# Fitting a nanobody to LSm7

How can a binder cover a patch of nonpolar side chains and also accommodate the charges around it? That is the problem posed by this site on U6 snRNA-associated Sm-like protein LSm7 from Chromadorea, where strands carrying valines lie among acidic and basic residues.

Target sequence: MPGEKDDSTRKKKESIVDLSRFIDKKIRVKFQGGREAAGVLKGYDALLNLVLDNAIEYLRDPDDPHKLTNDTRQLGLIVARGTAITVVAPNDGIE

Starting nanobody: EVQLVESGGGLVQAGGSLRLSCVASGITISNSAMAWYRQPPGNERDWVATILRDSTVYADSVKGRFTVSRDNAKNTLYLQMNSLEPEDTATYYCWDYDNRIWGQGTLVTVSS

Structure prediction before any mutation:
């Protein structure tokens, strides 16, 4: 059933986090490939594309990509595409 | 040349309305995530509203008074501002998240 996979993905992501409650609040986002960022949620759509303000990326150890460091870089105002996102959570909700 | 140009700002009395336009050239904004921000005199930039595709989200301070829309045929983003208050006085900017470009801004002054 061609539409069900997309619908299941959308419903699954939405059931994990109710994004309407987090507008104007800091959230944490994990991407495919293990990159991780946080920012203030300024919008989203049904495909879980997100816009973030004051976004930062949490950097990985260049010698060990599985090791998250305390280093960050500023991303500013960004859009995160739903197809690249694996996890969306409140800023203090995951390790 | 890629640019966003805002227009439609001006002086209006409290309770009045204005419609701002943000015209894009050199890019197409039909699928872009776009936002309106404003900078009150002497203050930092504040978020006003965001549009992704047809989904819109508003800051609490403007909900019910401001409406974002876009006309893809004219490559233009709009901000309809109703029931204006003096606290809405600011320079209003449009932002394109996908192309990462700001407009030049248009000044809105709301007198009491």
């Amino acid at each position: 059933m061609p539409g069900e996979k997309d619908d299941s993905t959308r419903k699954k992501k939405e059931s994990i986090v109710d994004l309407s409650r987090f507008i104007d609040k800091k959230i944490r986002v994990k991407f495919q490939g293990g990159r991780e960022a946080a920012g203030v949620l300024k919008g989203y759509d049904a495909l879980l594309n997100l816009v973030l303000d004051n976004a930062i990326e949490y950097l990985r150890d260049p010698d060990d990509p599985h090791k998250l460091t305390n280093d960050t870089r500023q991303l500013g105002l960004i859009v995160a595409r739903g197809t690249a996102i694996t996890v969306v959570a409140p800023n203090d909700g995951i390790e | 040349e890629v640019q966003l140009v805002e227009s439609g700002g001006g002086l209006v009395q409290a309770g009045g309305s204005l419609r701002l336009s943000c015209v894009a050239s050199g890019i197409t904004i039909s699928n872009s995530a776009m936002a309106w921000y404003r900078q009150p005199p002497g203050n930092e930039r504040d978020w006003v509203a965001t549009i992704l595709r047809d989904s819109t989200v508003y800051a609490d301070s403007v909900k019910g008074r401001f409406t974002v829309s876009r006309d893809n045929a004219k490559n233009t983003l709009y901000l309809q501002m109703n029931s204006l208050e003096p606290e809405d006085t600011a320079t209003y900017y449009c932002w394109d998240y996908d192309n990462r470009i700001w407009g030049q801004g248009t000044l809105v002054t709301v007198s009491s």

Every structure and binding effect here comes from computation, not experiment. Residues are numbered sequentially along each chain, without an antibody numbering scheme. Each mutant makes one edit to the nanobody and is compared with the parent sequence, the best design up to that point.

## The CDR3 and CDR2 contacts

Problem: What is the expected binding outcome of Tyr97Arg?

Solution: Probably much weaker binding. In CDR3, Tyr97 rests against the target's Val51, Leu77, Ile78 and Val79. The mutant has no reliable pose, perhaps because a charge is costly on this nonpolar patch.

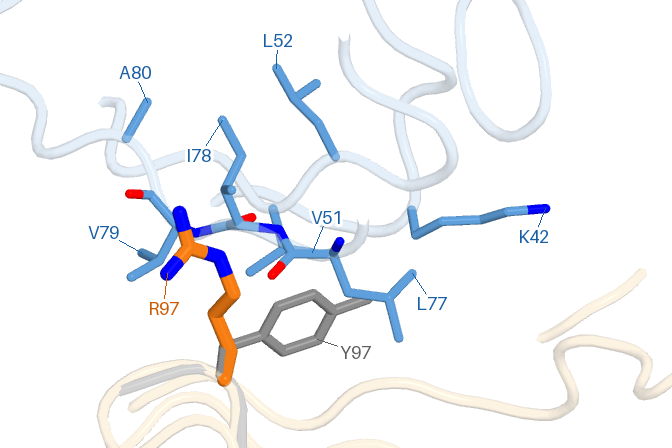
Tyr97Arg overlaid on the parent pose near target Val51, Leu77 and Val79, with the old side chain gray, the new one orange and target residues blue. These views use one predicted model apiece and draw its polar contacts as dashes; only those that persist from model to model count as bonds in the text.

Problem: Does Leu52Lys leave predicted binding unchanged?

Solution: No, it falls sharply. Leu52 in CDR2 covers the target's Gly43, Tyr44, Asp45, Asn49 and Val51. Lysine gives no dependable pose, suggesting that nearby Asp45 cannot compensate for burying a charge.

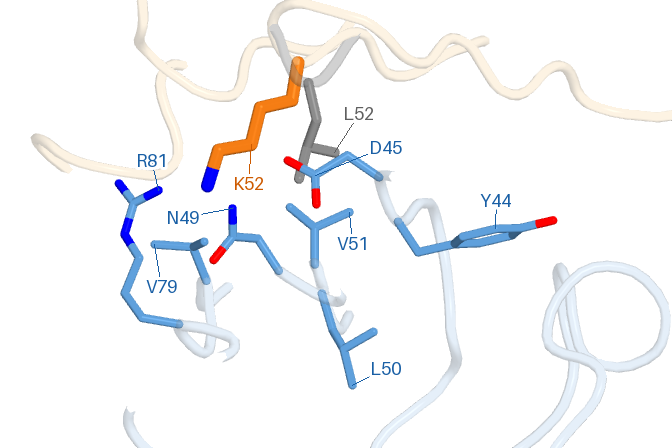
Leu52Lys overlaid on the parent pose near target Asp45, Asn49 and Val51.

Problem: Is Ser55Gly harmful or helpful to the modelled complex?

Solution: Harmful. Ser55 in CDR2 hydrogen-bonds to the backbone of target Tyr44 and touches Asp45, whereas glycine only grazes Asp45. The nanobody shifts, gaining contacts with target Val79 but losing framework contacts, including its Tyr37 hydrogen bond to target Asp53.

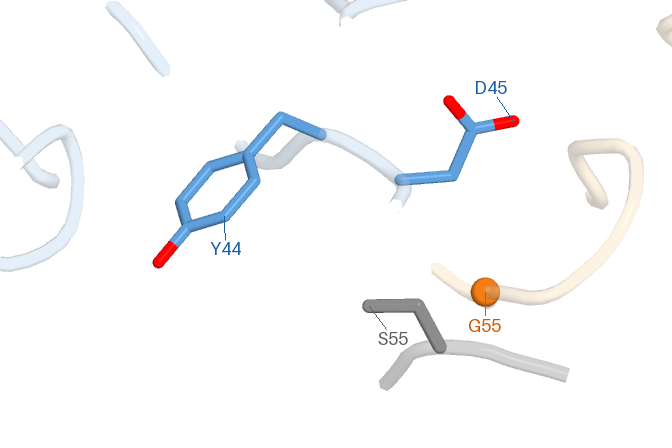
Ser55Gly beside target Tyr44 and Asp45.

Problem: Any predicted binding penalty from Asp98Ala?

Solution: Yes, a large one. Asp98 in CDR3 forms a salt bridge with target Arg81. Alanine cannot, and the pose becomes uncertain, suggesting that this pair anchors the loop.

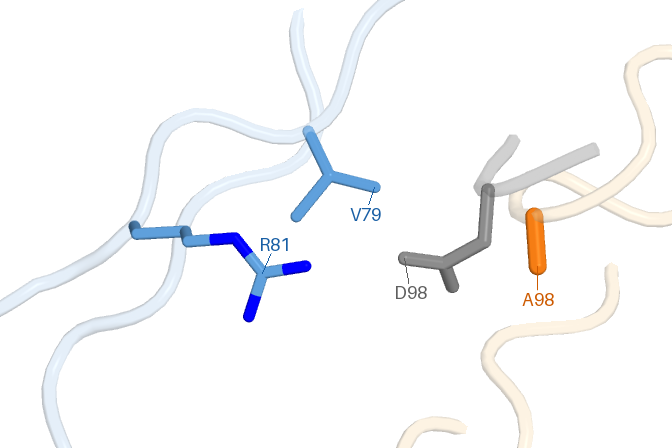
Asp98Ala near target Val79 and Arg81.

Problem: Is Tyr97Leu a predicted gain, loss or wash?

Solution: A heavy loss. Leucine seems suited to the nonpolar patch under Tyr97, yet no convincing pose emerges. Hydrophobicity alone is apparently insufficient here.

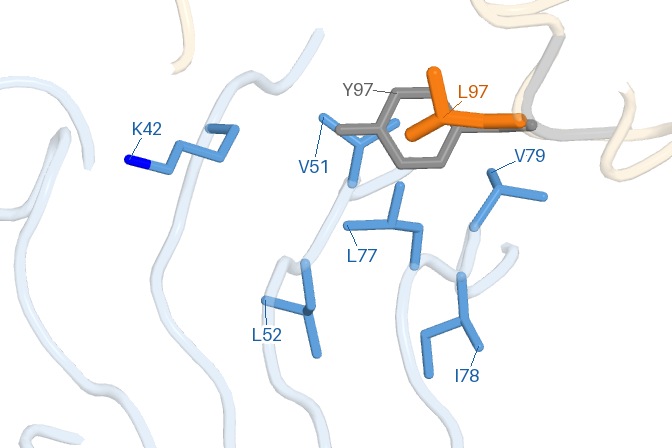
Tyr97Leu overlaid on the parent pose near target Val51, Leu77 and Val79.

## The strand face and its flanks

Problem: Where does Ser55Met stand against the parent sequence in predicted binding?

Solution: Ahead, so it becomes the parent sequence. Methionine gives up serine's hydrogen bond but lies along target Tyr44, Asp45 and Val51, and its long, uncharged chain plausibly covers more surface. The pose shifts: binder Asn31 gains a backbone hydrogen bond to target Arg81, Ala33 meets target Val79, and Trp47 trades target Ile23 for Leu77. Binder Tyr37 loses its contacts.

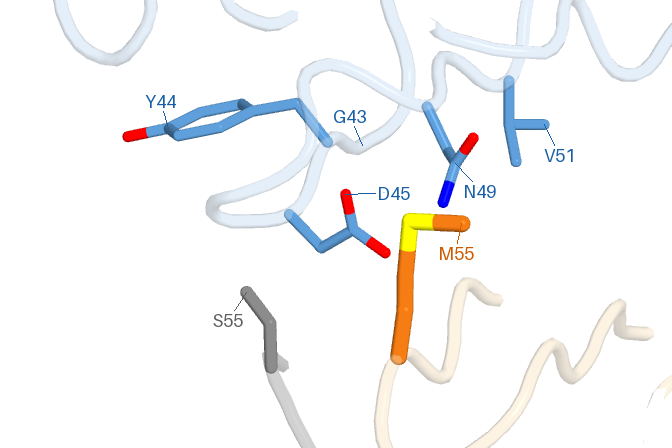
Ser55Met beside target Tyr44, Asp45 and Val51.

Problem: What binding outcome is expected from Asp98Lys?

Solution: Probably a steep decline. Lysine brings a like charge toward target Arg81 and finds no stable contact in place of the salt bridge. Binder Asn31 also loses its bond to that arginine.

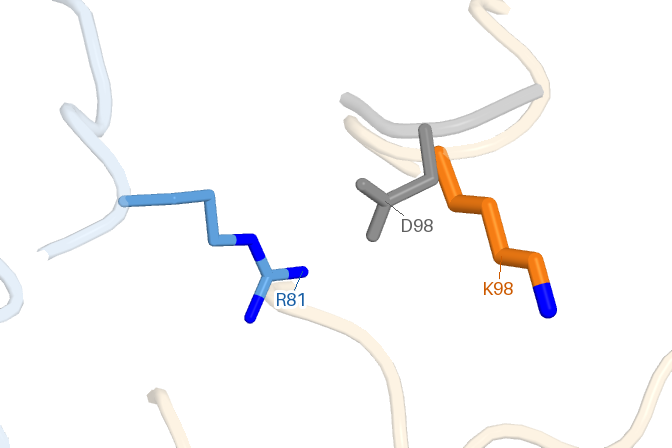
Asp98Lys near target Arg81.

Problem: Does Ala33Lys leave modelled binding unchanged?

Solution: No, it drops greatly. Ala33 in CDR1 sits against target Val79. Lysine yields no reliable pose and is probably too long and too charged for that spot.

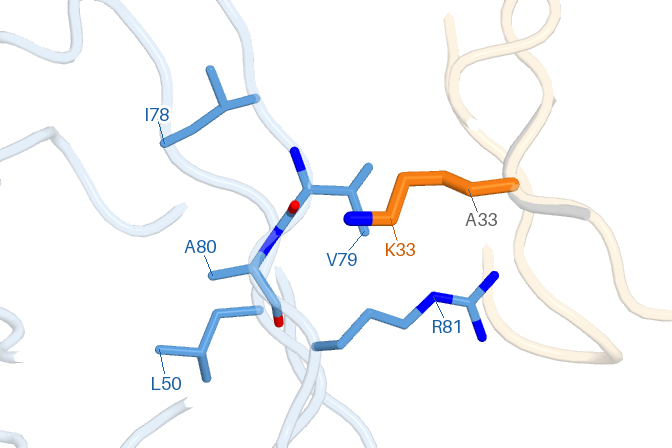
Ala33Lys overlaid on the parent pose near target Val79 and Arg81.

Problem: Is Leu52Asp expected to harm or help the complex?

Solution: To harm it badly. In the shifted pose, binder Leu52 leans on target Asn49 and Arg81. Aspartate might seem a partner for the arginine, but the pose becomes uncertain, possibly because leucine's nonpolar packing is gone.

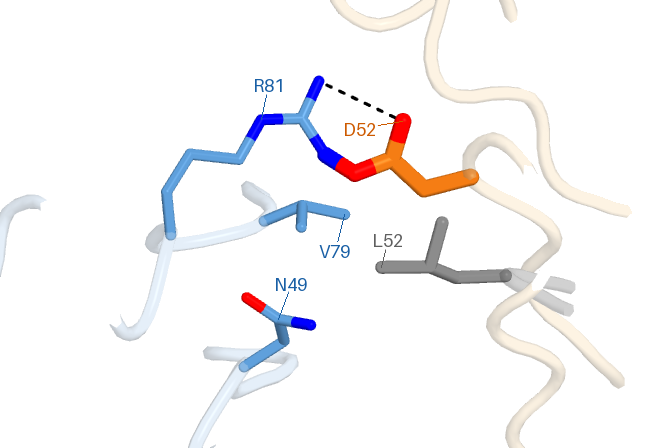
Leu52Asp near target Asn49, Val79 and Arg81.

Problem: Any computed binding penalty from Val57Pro?

Solution: Yes, a clear one. Proline keeps this CDR2 position's contacts with target Lys42 and Val51, but binder Met55 loses touch with target Asp45. The rigid ring may distort the neighboring backbone.

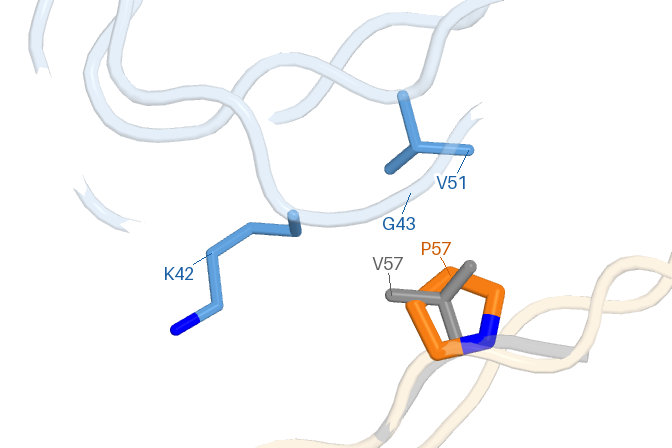
Val57Pro beside target Lys42, Gly43 and Val51.

Problem: Val57Leu: predicted gain, loss or wash?

Solution: A large loss. Leucine adds just one carbon, yet no dependable pose remains. The fit against target Lys42 and Val51 may require valine's compact shape.

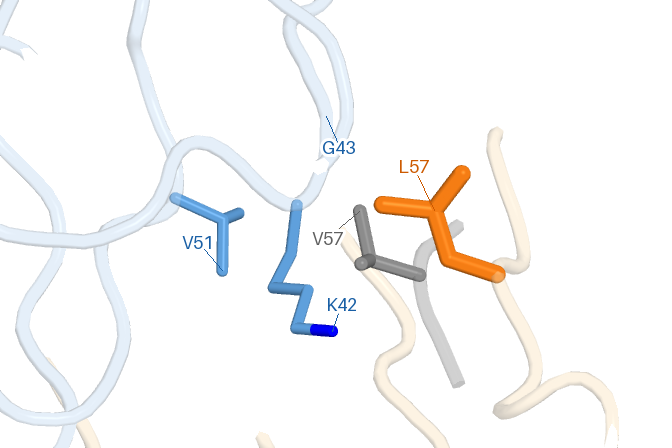
Val57Leu near target Lys42, Gly43 and Val51.

## Around target Val79 and Leu47

Problem: Where does Tyr97Asn stand relative to the parent sequence in modelled binding?

Solution: Ahead, and it is carried forward alongside Met55. Tyrosine touches target Leu77 and Val79 in the current pose, while asparagine keeps only Val79, and binder Trp47 gains contact with target Asp53. A small, neutral residue may let the framework settle closer, though the contacts do not fully explain the gain. Arginine and leucine were tried before the pose shifted, so they are imperfect comparisons.

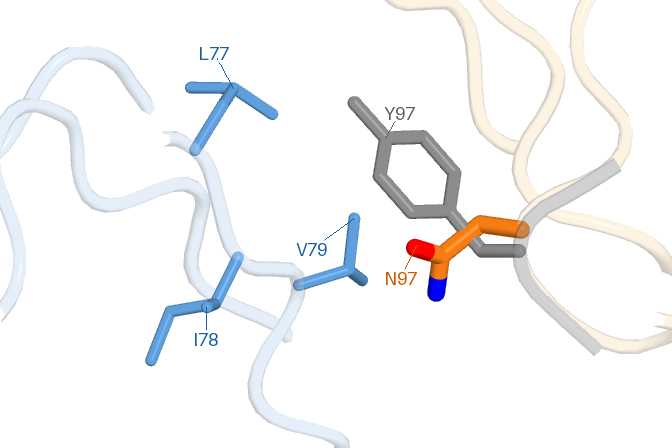
Tyr97Asn beside target Leu77, Ile78 and Val79.

Problem: What is the expected binding outcome of Arg53Leu?

Solution: Probably little change, and the parent sequence stays. Arg53 in CDR2 only brushes target Leu47. Leucine's contacts with target Asp45, Leu47 and Asn49 are similarly faint.

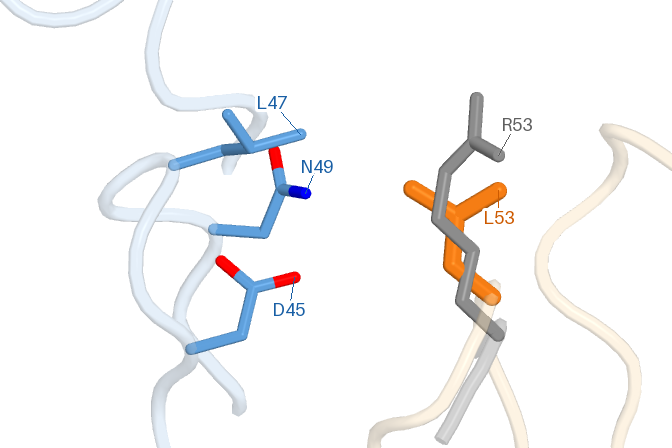
Arg53Leu near target Asp45, Leu47 and Asn49.

Problem: Does Asp98Ser leave predicted binding unchanged?

Solution: No, it goes far down. Serine hydrogen-bonds to target Arg81, but a neutral hydroxyl seems a poor substitute for the salt bridge. Binder Trp47 also loses target Asp53.

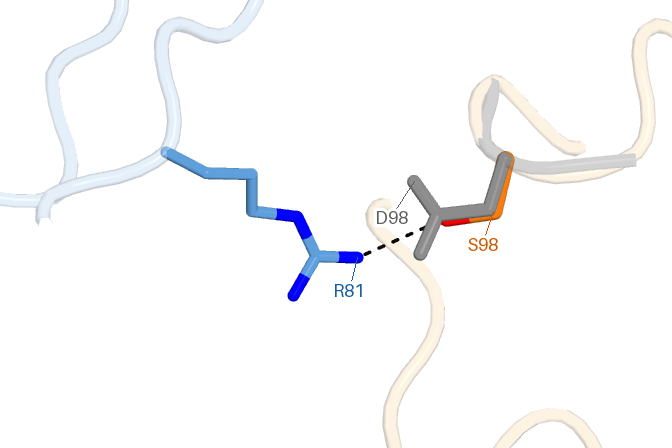
Asp98Ser beside target Arg81.

## Around target Arg81 and Asp45

Problem: Is Leu52Tyr harmful or helpful to the computed complex?

Solution: Very harmful. Tyrosine keeps the contacts with target Asn49 and Arg81 and adds a hydrogen bond to the arginine. However, binder Trp47 loses target Asp53 and Met55 loses target Gly43, suggesting that the larger ring disturbs the fit elsewhere.

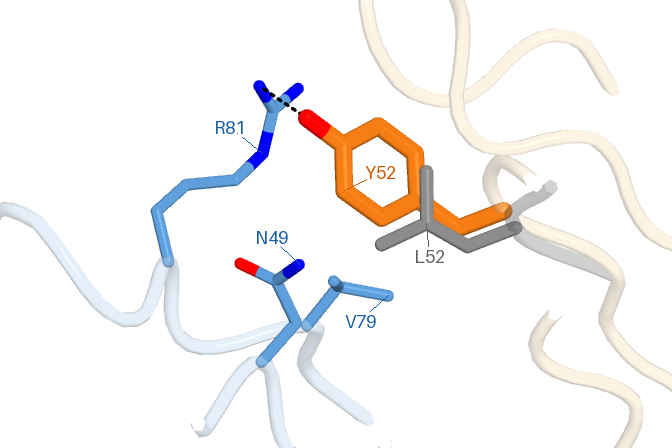
Leu52Tyr beside target Asn49, Val79 and Arg81.

Problem: Any predicted binding penalty from Ser32Trp?

Solution: Yes, a clear one. Ser32 in CDR1 only skims target Arg81, while tryptophan presses on Asn49, Val79 and Arg81. Binder Leu52 gains the target's Val51 and Val79, but both it and Asn31 lose Arg81, and Met55 loses Asn49. The new bulk appears to displace more useful contacts.

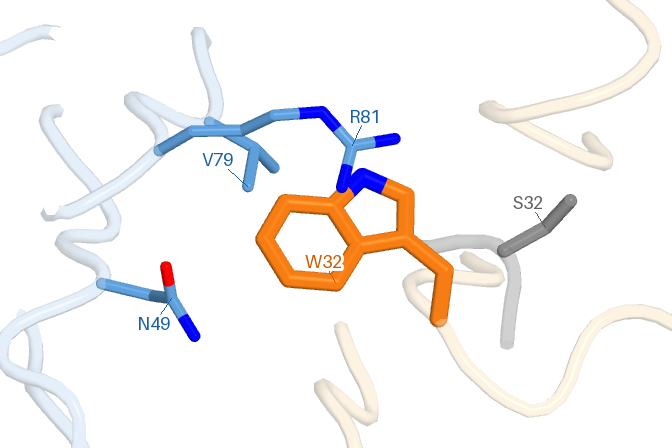
Ser32Trp beside target Asn49, Val79 and Arg81.

Problem: Is Arg53His a modelled gain, loss or wash?

Solution: A wash, so arginine stays. Histidine makes no lasting contact, but there was only a faint touch on target Leu47 to lose.

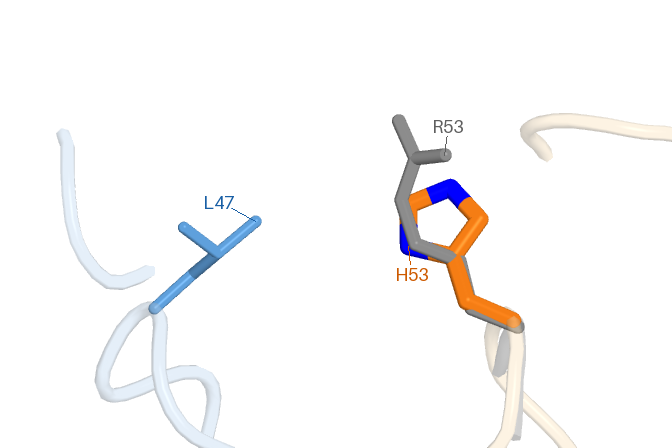
Arg53His near target Leu47.

Problem: Where does Asp98Met stand against the parent sequence in predicted binding?

Solution: Far behind. Methionine offers target Arg81 no negative charge, and no trustworthy pose results, again pointing to the salt bridge.

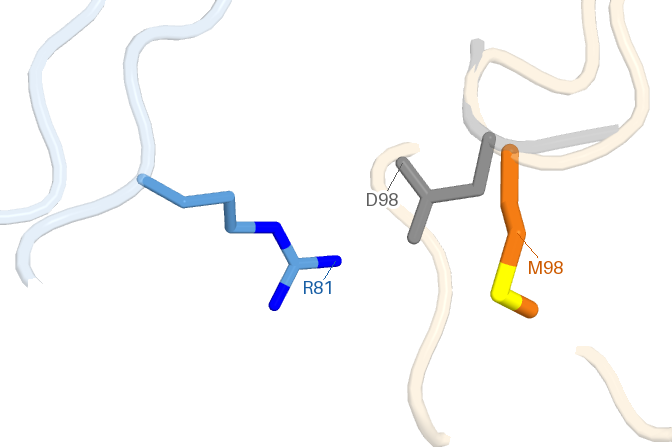
Asp98Met overlaid on the parent pose near target Arg81.

Problem: What binding outcome is expected from Met55Glu?

Solution: Probably much weaker binding. Met55 now spans target Gly43, Tyr44, Asp45, Asn49 and Val51. Glutamate keeps only Tyr44 and Asp45, and the latter likely repels it. The pose shifts, and although binder Thr50 picks up target Val51, Asn31 and Leu52 lose target Arg81 and Trp47 loses target Asp53.

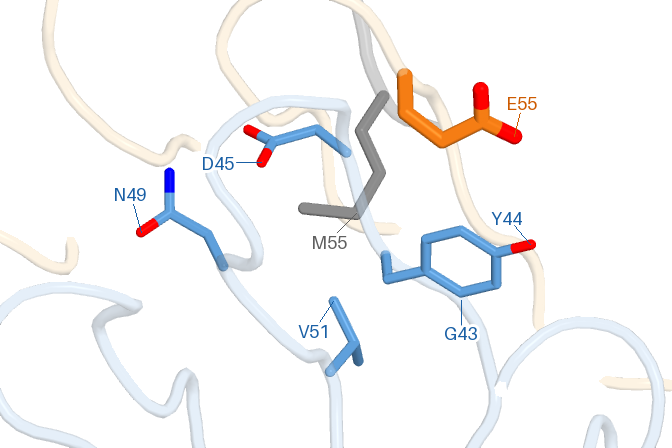
Met55Glu near target Tyr44, Asp45 and Val51.

## What the target wants

The best design combines Ser55Met and Tyr97Asn. It is predicted to bind far better than the starting nanobody, with a confidently modelled interface.

Final nanobody: EVQLVESGGGLVQAGGSLRLSCVASGITISNSAMAWYRQPPGNERDWVATILRDMTVYADSVKGRFTVSRDNAKNTLYLQMNSLEPEDTATYYCWDNDNRIWGQGTLVTVSS

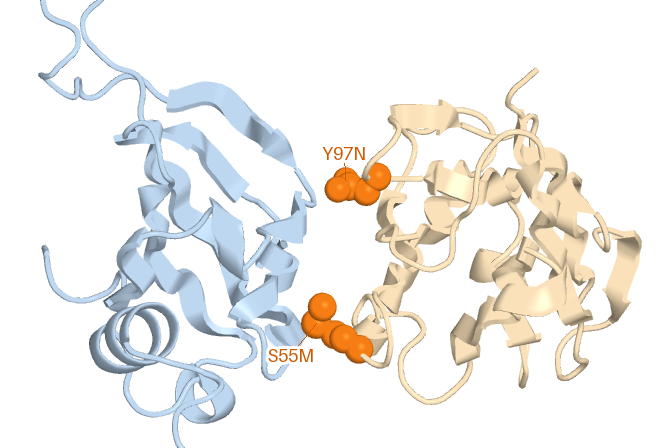
The final complex, with the target pale blue, the nanobody pale orange and the side chains of Met55 and Asn97 as orange spheres.

The predictions favor an aspartate at binder position 98 to pair with target Arg81, as every neutral or positive replacement tried fares far worse. Across the strands, they favor closely fitted nonpolar side chains: Met55 along the target surface from Gly43 to Val51, Leu52 against target Asn49 and Arg81, and Val57 against target Lys42 and Val51. Over target Val79, they favor the binder's small, uncharged Ala33 and Asn97.

The final model also has binder Trp47 against target Lys42, Asp53 and Leu77, and binder Asp60 paired with target Lys42 while close to the like-charged Asp24. Neither position was edited, so their importance is untested. Binder position 53 tolerates both substitutions tried.

The predictions argue against the charged residues tried at binder positions 33, 52, 55 and 97, added bulk at 32, 52 and 57, glycine at 55, proline at 57 and leucine at 97. An extra contact is no bargain here if it costs the packing around it.